User: The target is UPF0102 protein ENL50_10965 from a Deltaproteobacteria bacterium.

Target sequence: MFFKQKLGEKGEKLARGYLRKKGYRILEERYRTRFGELDLICREGKTIIFVEVRARKLEDGIKVEESIRDRKIEHLVKSAQVWLGRKRLKGFKLRFDLISVNFAIHPPELVHYPGWIQSHLDL

Starting binder: MKKLRLVETEALKKGKGKNKEAISKLTFLDKKGNELEVEIKLTKKNGKESTDVKINAKEIKLSDKERKFIKKKAVKIADFLFPYLYLYFLDDQ

Structure prediction before any mutation:
């Protein structure tokens, strides 16, 4: 059984490897703001991608990424804007992704949800 | 009534000197994959903010009621995604 902190570190390590293999450039890891911590910040071309990593060892196998509260999403977006403000970019595309890593499965199952926050912002 | 899925968000700084603009672009797709873009332009002139909202849709026909709804909702989405856009783009002189 992993401690919560060590499980998160392992999940982030797997996520970094996956993202690099997809051709994303990692810009920041564990970037702290007063609104929270951003797990990974990446770039693909002109798109800045903020990646939330959910590492779990779920005995029940329930998908929890759909239960994320609006408050968590708000904190992610506010933290992203802090980072973006410091970079003084003249233009960028913005994306928020979720990576879920399930360590109850061998090898660990990694699922990538591009544009995860966009699914909460439909018209 | 909707099923317009947000697929791309972009922010950019446009203009020079006292005529700077901060632009947000939200791109949506309908179920058939037709695009609808909402462009939200923020300007600051003599301490006064103004907002202009334009819908660009090639294959999607909208009633006046639908256009008003989309514009209002898109501004709320942009305010949520880019809460400091005004500060970051317009005051960077």
């Amino acid at each position: 059984m992993f401690f919560k902190q060590k499980l998160g570190e392992k999940g982030e390590k797997l996520a970094r490897g996956y993202l690099r293999k997809k051709g994303y450039r990692i810009l920041e890891e564990r970037y702290r703001t007063r609104f929270g911590e951003l797990d990974l910040i990446c770039r693909e071309g002109k798109t800045i991608i903020f990646v939330e990593v959910r590492a779990r060892k779920l005995e029940d196998g329930i998908k929890v990424e759909e239960s994320i509260r609006d408050r968590k999403i708000e904190h992610l977006v506010k933290s992203a804007q802090v980072w973006l403000g410091r970079k003084r970019l003249k233009g960028f595309k913005l994306r928020f992704d979720l990576i879920s890593v399930n360590f109850a499965i061998h090898p660990p199952e990694l699922v990538h949800y591009p544009g995860w926050i966009q699914s909460h912002l439909d018209l | 009534m909707k099923k317009l899925r947000l697929v791309e968000t972009e922010a950019l700084k446009k203009g020079k000197g006292k005529n700077k603009e901060a632009i947000s672009k939200l791109t949506f797709l309908d179920k058939k994959g037709n695009e609808l873009e909402v462009e939200i332009k923020l300007t600051k002139k003599n301490g006064k903010e103004s907002t202009d909202v334009k819908i660009n849709a090639k294959e999607i026909k909208l009633s006046d009621k639908e256009r008003k709804f989309i514009k209002k909702k898109a501004v709320k989405i942009a305010d949520f995604l880019f809460p400091y856009l005004y500060l970051y783009f317009l005051d960077d002189q």

Expert: All structures and binding effects here are computed predictions, not experimental findings.

User: Binder strand residue T9 hydrogen-bonds to the target's L94 backbone, and helix residue F80 packs against target I73, E74, V77 and L121. What do T9Y and F80G do?

Expert: The predicted effect is strongly negative. Y9 packs against target F92 and L94, but G80 only grazes V77, and the binder shifts. Losing the phenyl ring plausibly empties a hydrophobic patch, though either replacement could contribute.

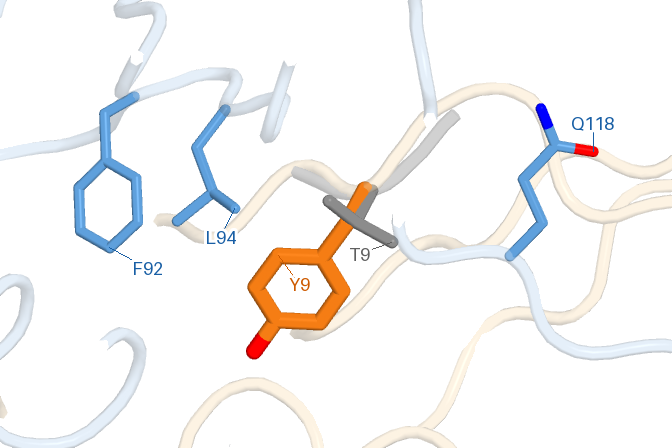
T9Y near target F92, L94 and Q118, with the old side chain gray, the new one orange and target residues blue. The close-ups each come from a single predicted structure, whose polar contacts are dashed; the discussion ignores those that don't recur across predictions.

User: The binder's E10, on that strand, rests against target K93. What about E10F?

Expert: It is predicted to weaken binding greatly. F10 touches both F92 and K93 on the target, but removing a negative charge beside lysine may outweigh the extra packing.

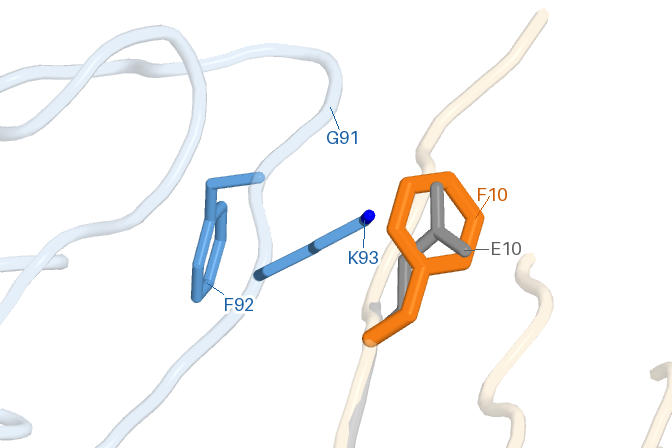
E10F with target G91, F92 and K93.

User: And L12A with F80A? Binder L12 only brushes target K90 and G91, while F80 covers the patch around V77.

Expert: The predicted effect is heavily negative, and no reliable binding pose emerges. Shrinking F80 is the likelier cause, given its broader contacts, but it is not tested alone.

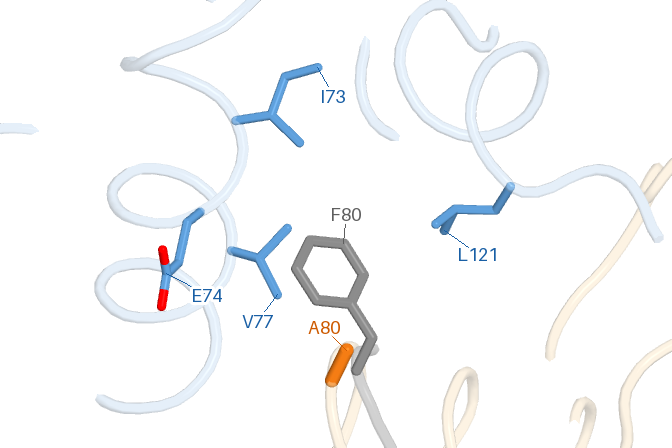
F80A with target I73, E74, V77 and L121.

User: What about E10Y with I70Y? E10 meets target K93, and I70, in the binder's helix, meets target L123.

Expert: Together they are predicted to weaken binding sharply. Y10 touches target F92 instead of K93, Y70 makes no lasting contact, and binder L4 loses hold of L123. Both sites may contribute.

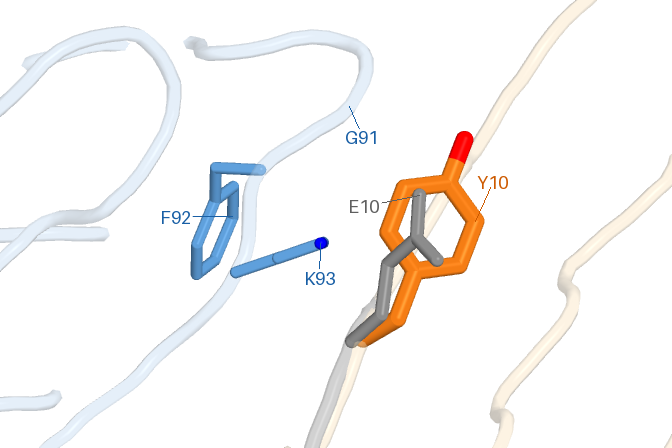
E10Y with target G91, F92 and K93.

User: Suppose E10N, beside target K93, accompanies A74L, where the binder's helix grazes target L123?

Expert: The predicted effect is very negative, leaving the binder's placement uncertain. Asparagine lacks glutamate's charge, and leucine may crowd a spot suited to alanine.

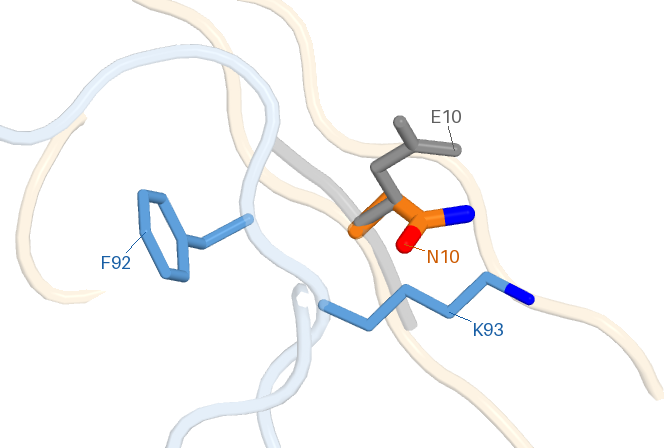
E10N with target F92 and K93.

User: Binder A11 pairs backbones with target F92 and packs against it, while F80 lies on the V77 patch. How do A11S and F80H fare?

Expert: They are predicted to weaken binding severely, with no dependable pose. Both put polar groups against hydrophobic surfaces, a plausible shared cause.

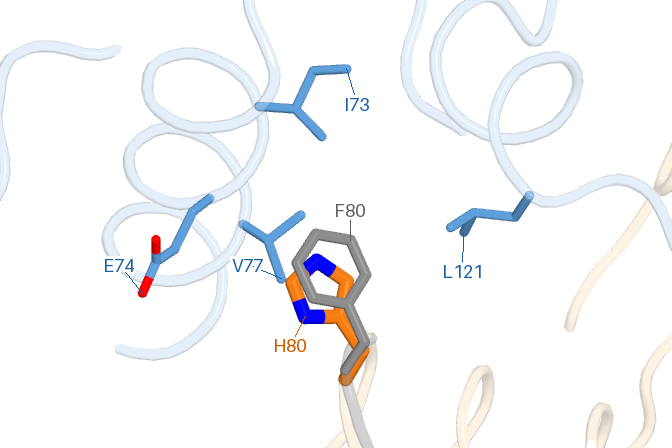
F80H with target I73, E74, V77 and L121.

User: Binder helix residue F82 packs against target F92 and L94. What does F82R do?

Expert: Its predicted effect is strongly negative, and the model finds no convincing pose. Burying arginine's charge against those nonpolar residues is probably costly.

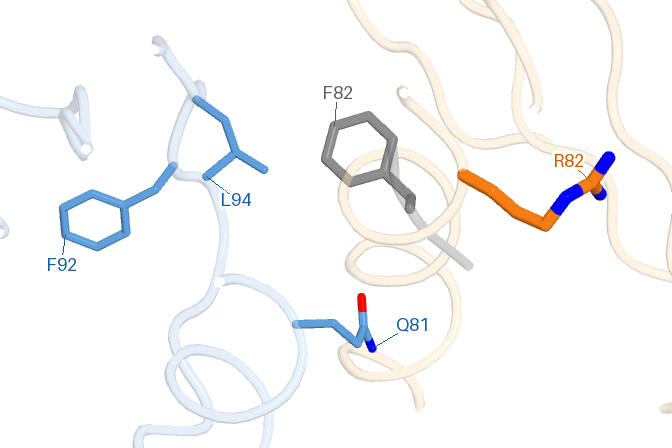
F82R with target Q81, F92 and L94.

User: And L12R, where the binder's strand lightly touches target K90 and G91?

Expert: This is predicted to weaken binding. R12 makes the same faint contacts, so they offer no explanation, though repulsion from K90 is possible.

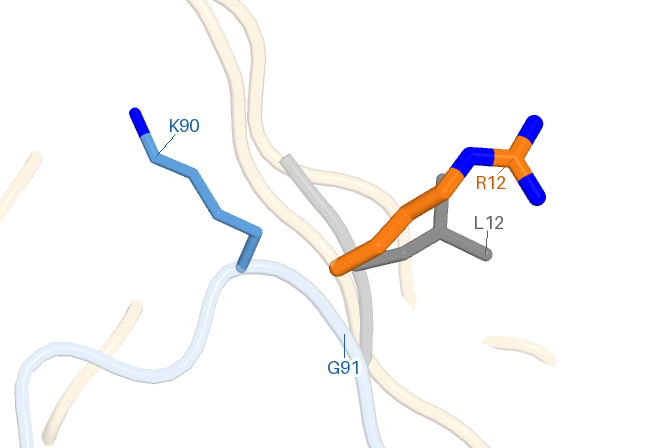
L12R with target K90 and G91.

User: Binder L81 packs against target L121, and its backbone hydrogen-bonds to target Q81. What about L81I?

Expert: The predicted effect is steeply negative. Both contacts survive, leaving the cause unclear. Isoleucine branches closer to the backbone, which may suit this helical position poorly.

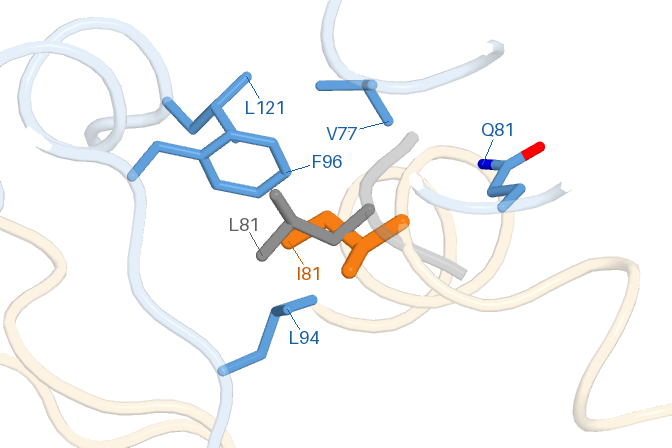
L81I with target V77, Q81, L94, F96 and L121.

User: In the binder's helix, I77 packs against target L121, and F89 skims target L89, K90 and F92. What about I77Q with F89V?

Expert: The pair is predicted to weaken binding substantially. Q77 still touches L121 and hydrogen-bonds to its backbone, but V89 has no steady contact. Binder L6 also leaves L121, and L4 loses its backbone bond to target L123, suggesting a looser hold on the target's tail.

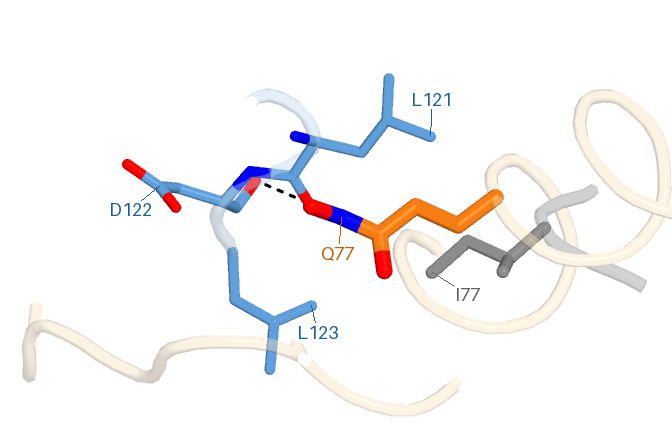
I77Q with target L121, D122 and L123.

User: What of F82L with Y84H? Binder F82 lies against target F92 and L94, and Y84 against target Q81.

Expert: The predicted effect is positive, and this variant replaces the starting binder as the current lead. L82 keeps hydrophobic contact with F92, while H84 adds a hydrogen bond to Q81. Binder T9 trades a hydrogen bond to L94 for packing, and binder K73 now bonds to target D122's backbone. Either replacement could drive the gain.

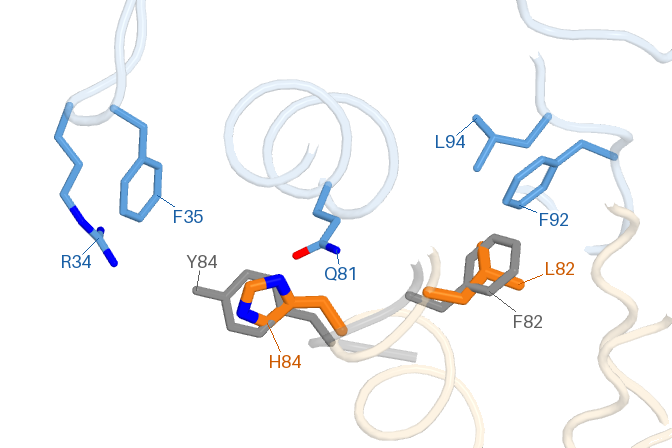
F82L and Y84H with target R34, F35, Q81, F92 and L94.

User: On that lead, what do E10L and L81E do? E10 contacts target K93, while L81 contacts target Q81 and L121.

Expert: They are predicted to weaken binding drastically, and no trustworthy pose remains. One removes an acid beside lysine and the other puts an acid against leucine, so both plausibly hurt.

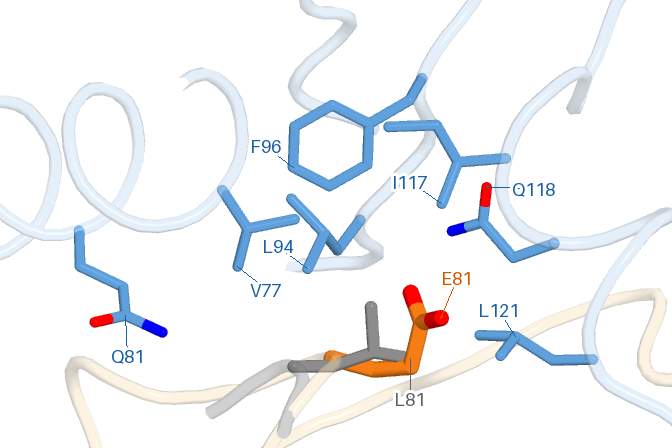
L81E overlaid on the current lead's pose, with target V77, Q81, L94, F96 and L121.

User: Binder loop residue L4 packs and pairs backbones with target L123, and helix residue P83 touches target Q81. How about L4I with P83L?

Expert: The predicted effect is markedly negative, without a settled pose. Altered branching at position 4 or added bulk at 83 might spoil the fit.

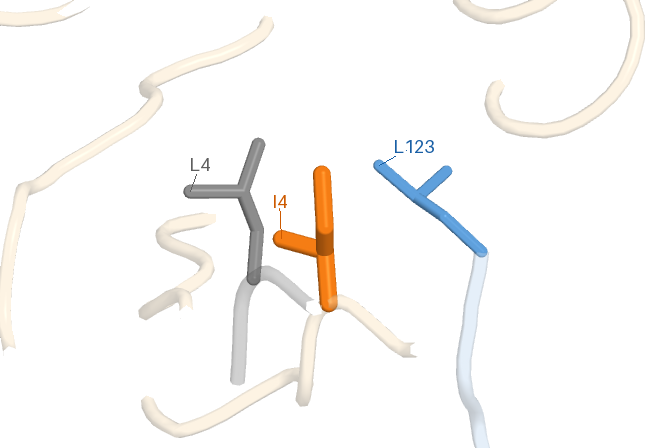
L4I with target L123.

User: Binder strand residue K13 lies against target K90 and hydrogen-bonds to it backbone to backbone. What does K13L do?

Expert: Predicted binding is essentially unchanged, so the current lead stays. L13 keeps both interactions, and the backbone bond needs no particular side chain.

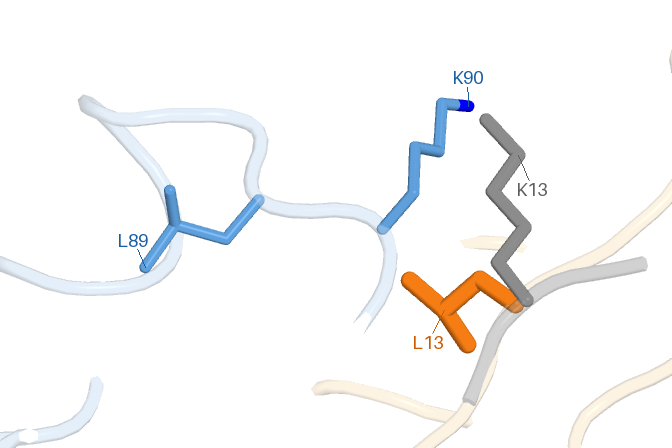
K13L with target L89 and K90.

User: And E59K with P83G? Binder E59 sits in a loop without steady target contact, while P83 touches target Q81.

Expert: These are predicted to strengthen binding, and both join the current lead. K59 still makes no steady contact and G83 hardly touches Q81, but binder L85 now packs against target L84. Removing proline's rigid ring may let the helix settle, although the charge reversal could also matter.

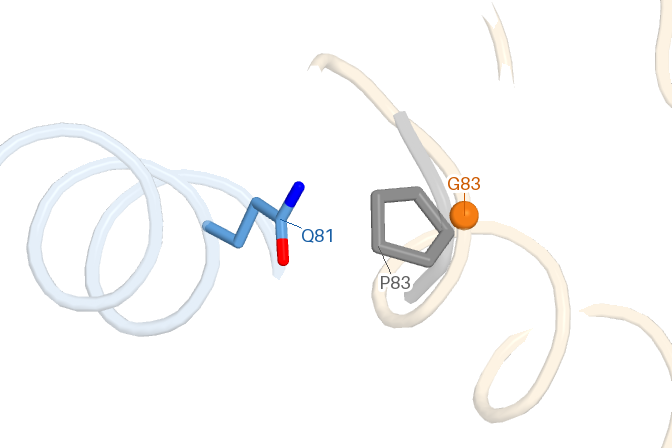
P83G with target Q81.

User: What does K13L do on this lead, where K13 has only its backbone bond to target K90?

Expert: Here the predicted effect is positive, and L13 is carried forward. It keeps that bond and packs against K90, while the backbones of binder G83, H84 and L85 gain hydrogen bonds to target Q81. Leucine may suit lysine's hydrocarbon stem, but the earlier neutral result suggests the benefit depends on the rest of the binder.

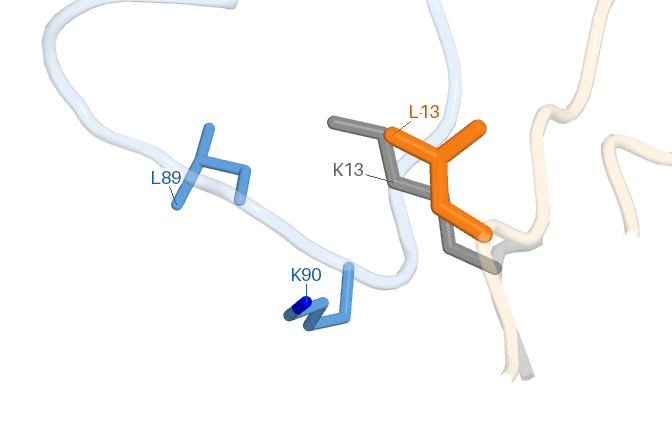
K13L with target L89 and K90.

User: What about F28L with F80Y? F28, on the binder's second strand, touches target L123. F80 covers the V77 patch and bonds through its backbone to target Q81.

Expert: The predicted effect is roughly neutral, and neither is kept. L28 still meets L123. Y80 retains V77, L121 and Q81 but loses I73 and E74, and binder K3 loses its salt bridge to target D122. A large aromatic ring seems to preserve enough packing.

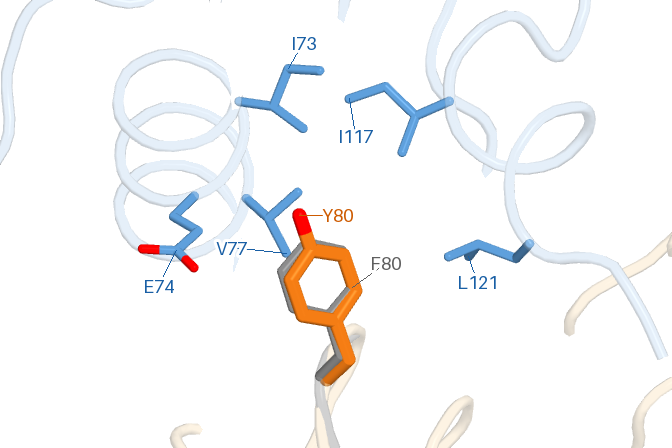
F80Y with target I73, E74, V77, I117 and L121.

User: Binder H84 packs against target Q81 and bonds to it through its backbone. What does restoring tyrosine with H84Y do?

Expert: Predicted binding barely changes, so H84 stays. Y84 keeps those contacts, hydrogen-bonds to target R34 and packs against target F35 and V82, while binder L81 loses target F96. These changes may offset each other.

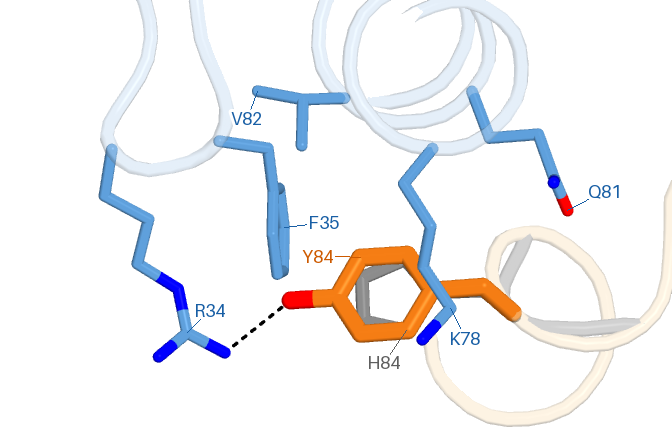
H84Y with target R34, F35, Q81 and V82.

User: Which design is best overall?

Expert: The current lead, carrying K13L, E59K, F82L, P83G and Y84H, is predicted to bind far better than the starting binder.

Final binder: MKKLRLVETEALLKGKGKNKEAISKLTFLDKKGNELEVEIKLTKKNGKESTDVKINAKKIKLSDKERKFIKKKAVKIADFLLGHLYLYFLDDQ

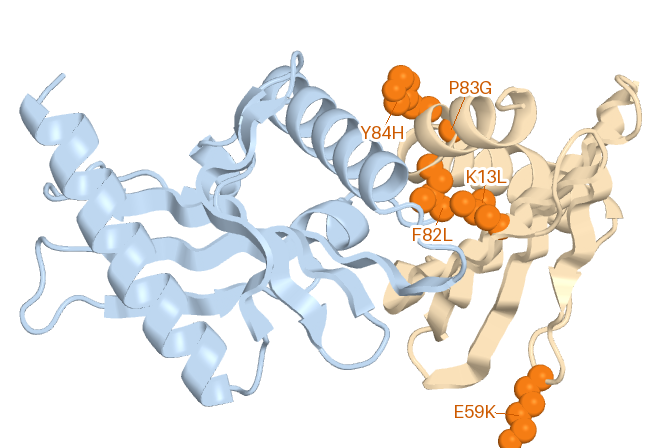
The final complex, with the target pale blue, the binder pale orange and the replaced side chains as orange spheres.

User: What does this target want from a binder?

Expert: The predictions favor a strand whose positions 9, 11 and 13 pair backbones with target L94, F92 and K90, with glutamates at 8 and 10 beside target K93 and leucine at 13.

In the binder's helix, they favor phenylalanine or tyrosine at 80 over target V77 and L121, leucine at 81 against L121 and F96, and a hydrophobic residue at 82 against F92 and L94. The backbone from 80 to 85 gathers around target Q81, with glycine at 83 and either histidine or tyrosine at 84. Nonpolar binder residues 4, 28, 70 and 77 hold the target's L121 and L123.

The clearest things to avoid, from single replacements, are phenylalanine at 10, arginine at 12 or 82, and isoleucine at 81. Paired replacements also argue against other departures from E10, small residues or histidine at 80, and polar groups at 11, 77 or 81. Extra contacts alone do not ensure stronger predicted binding.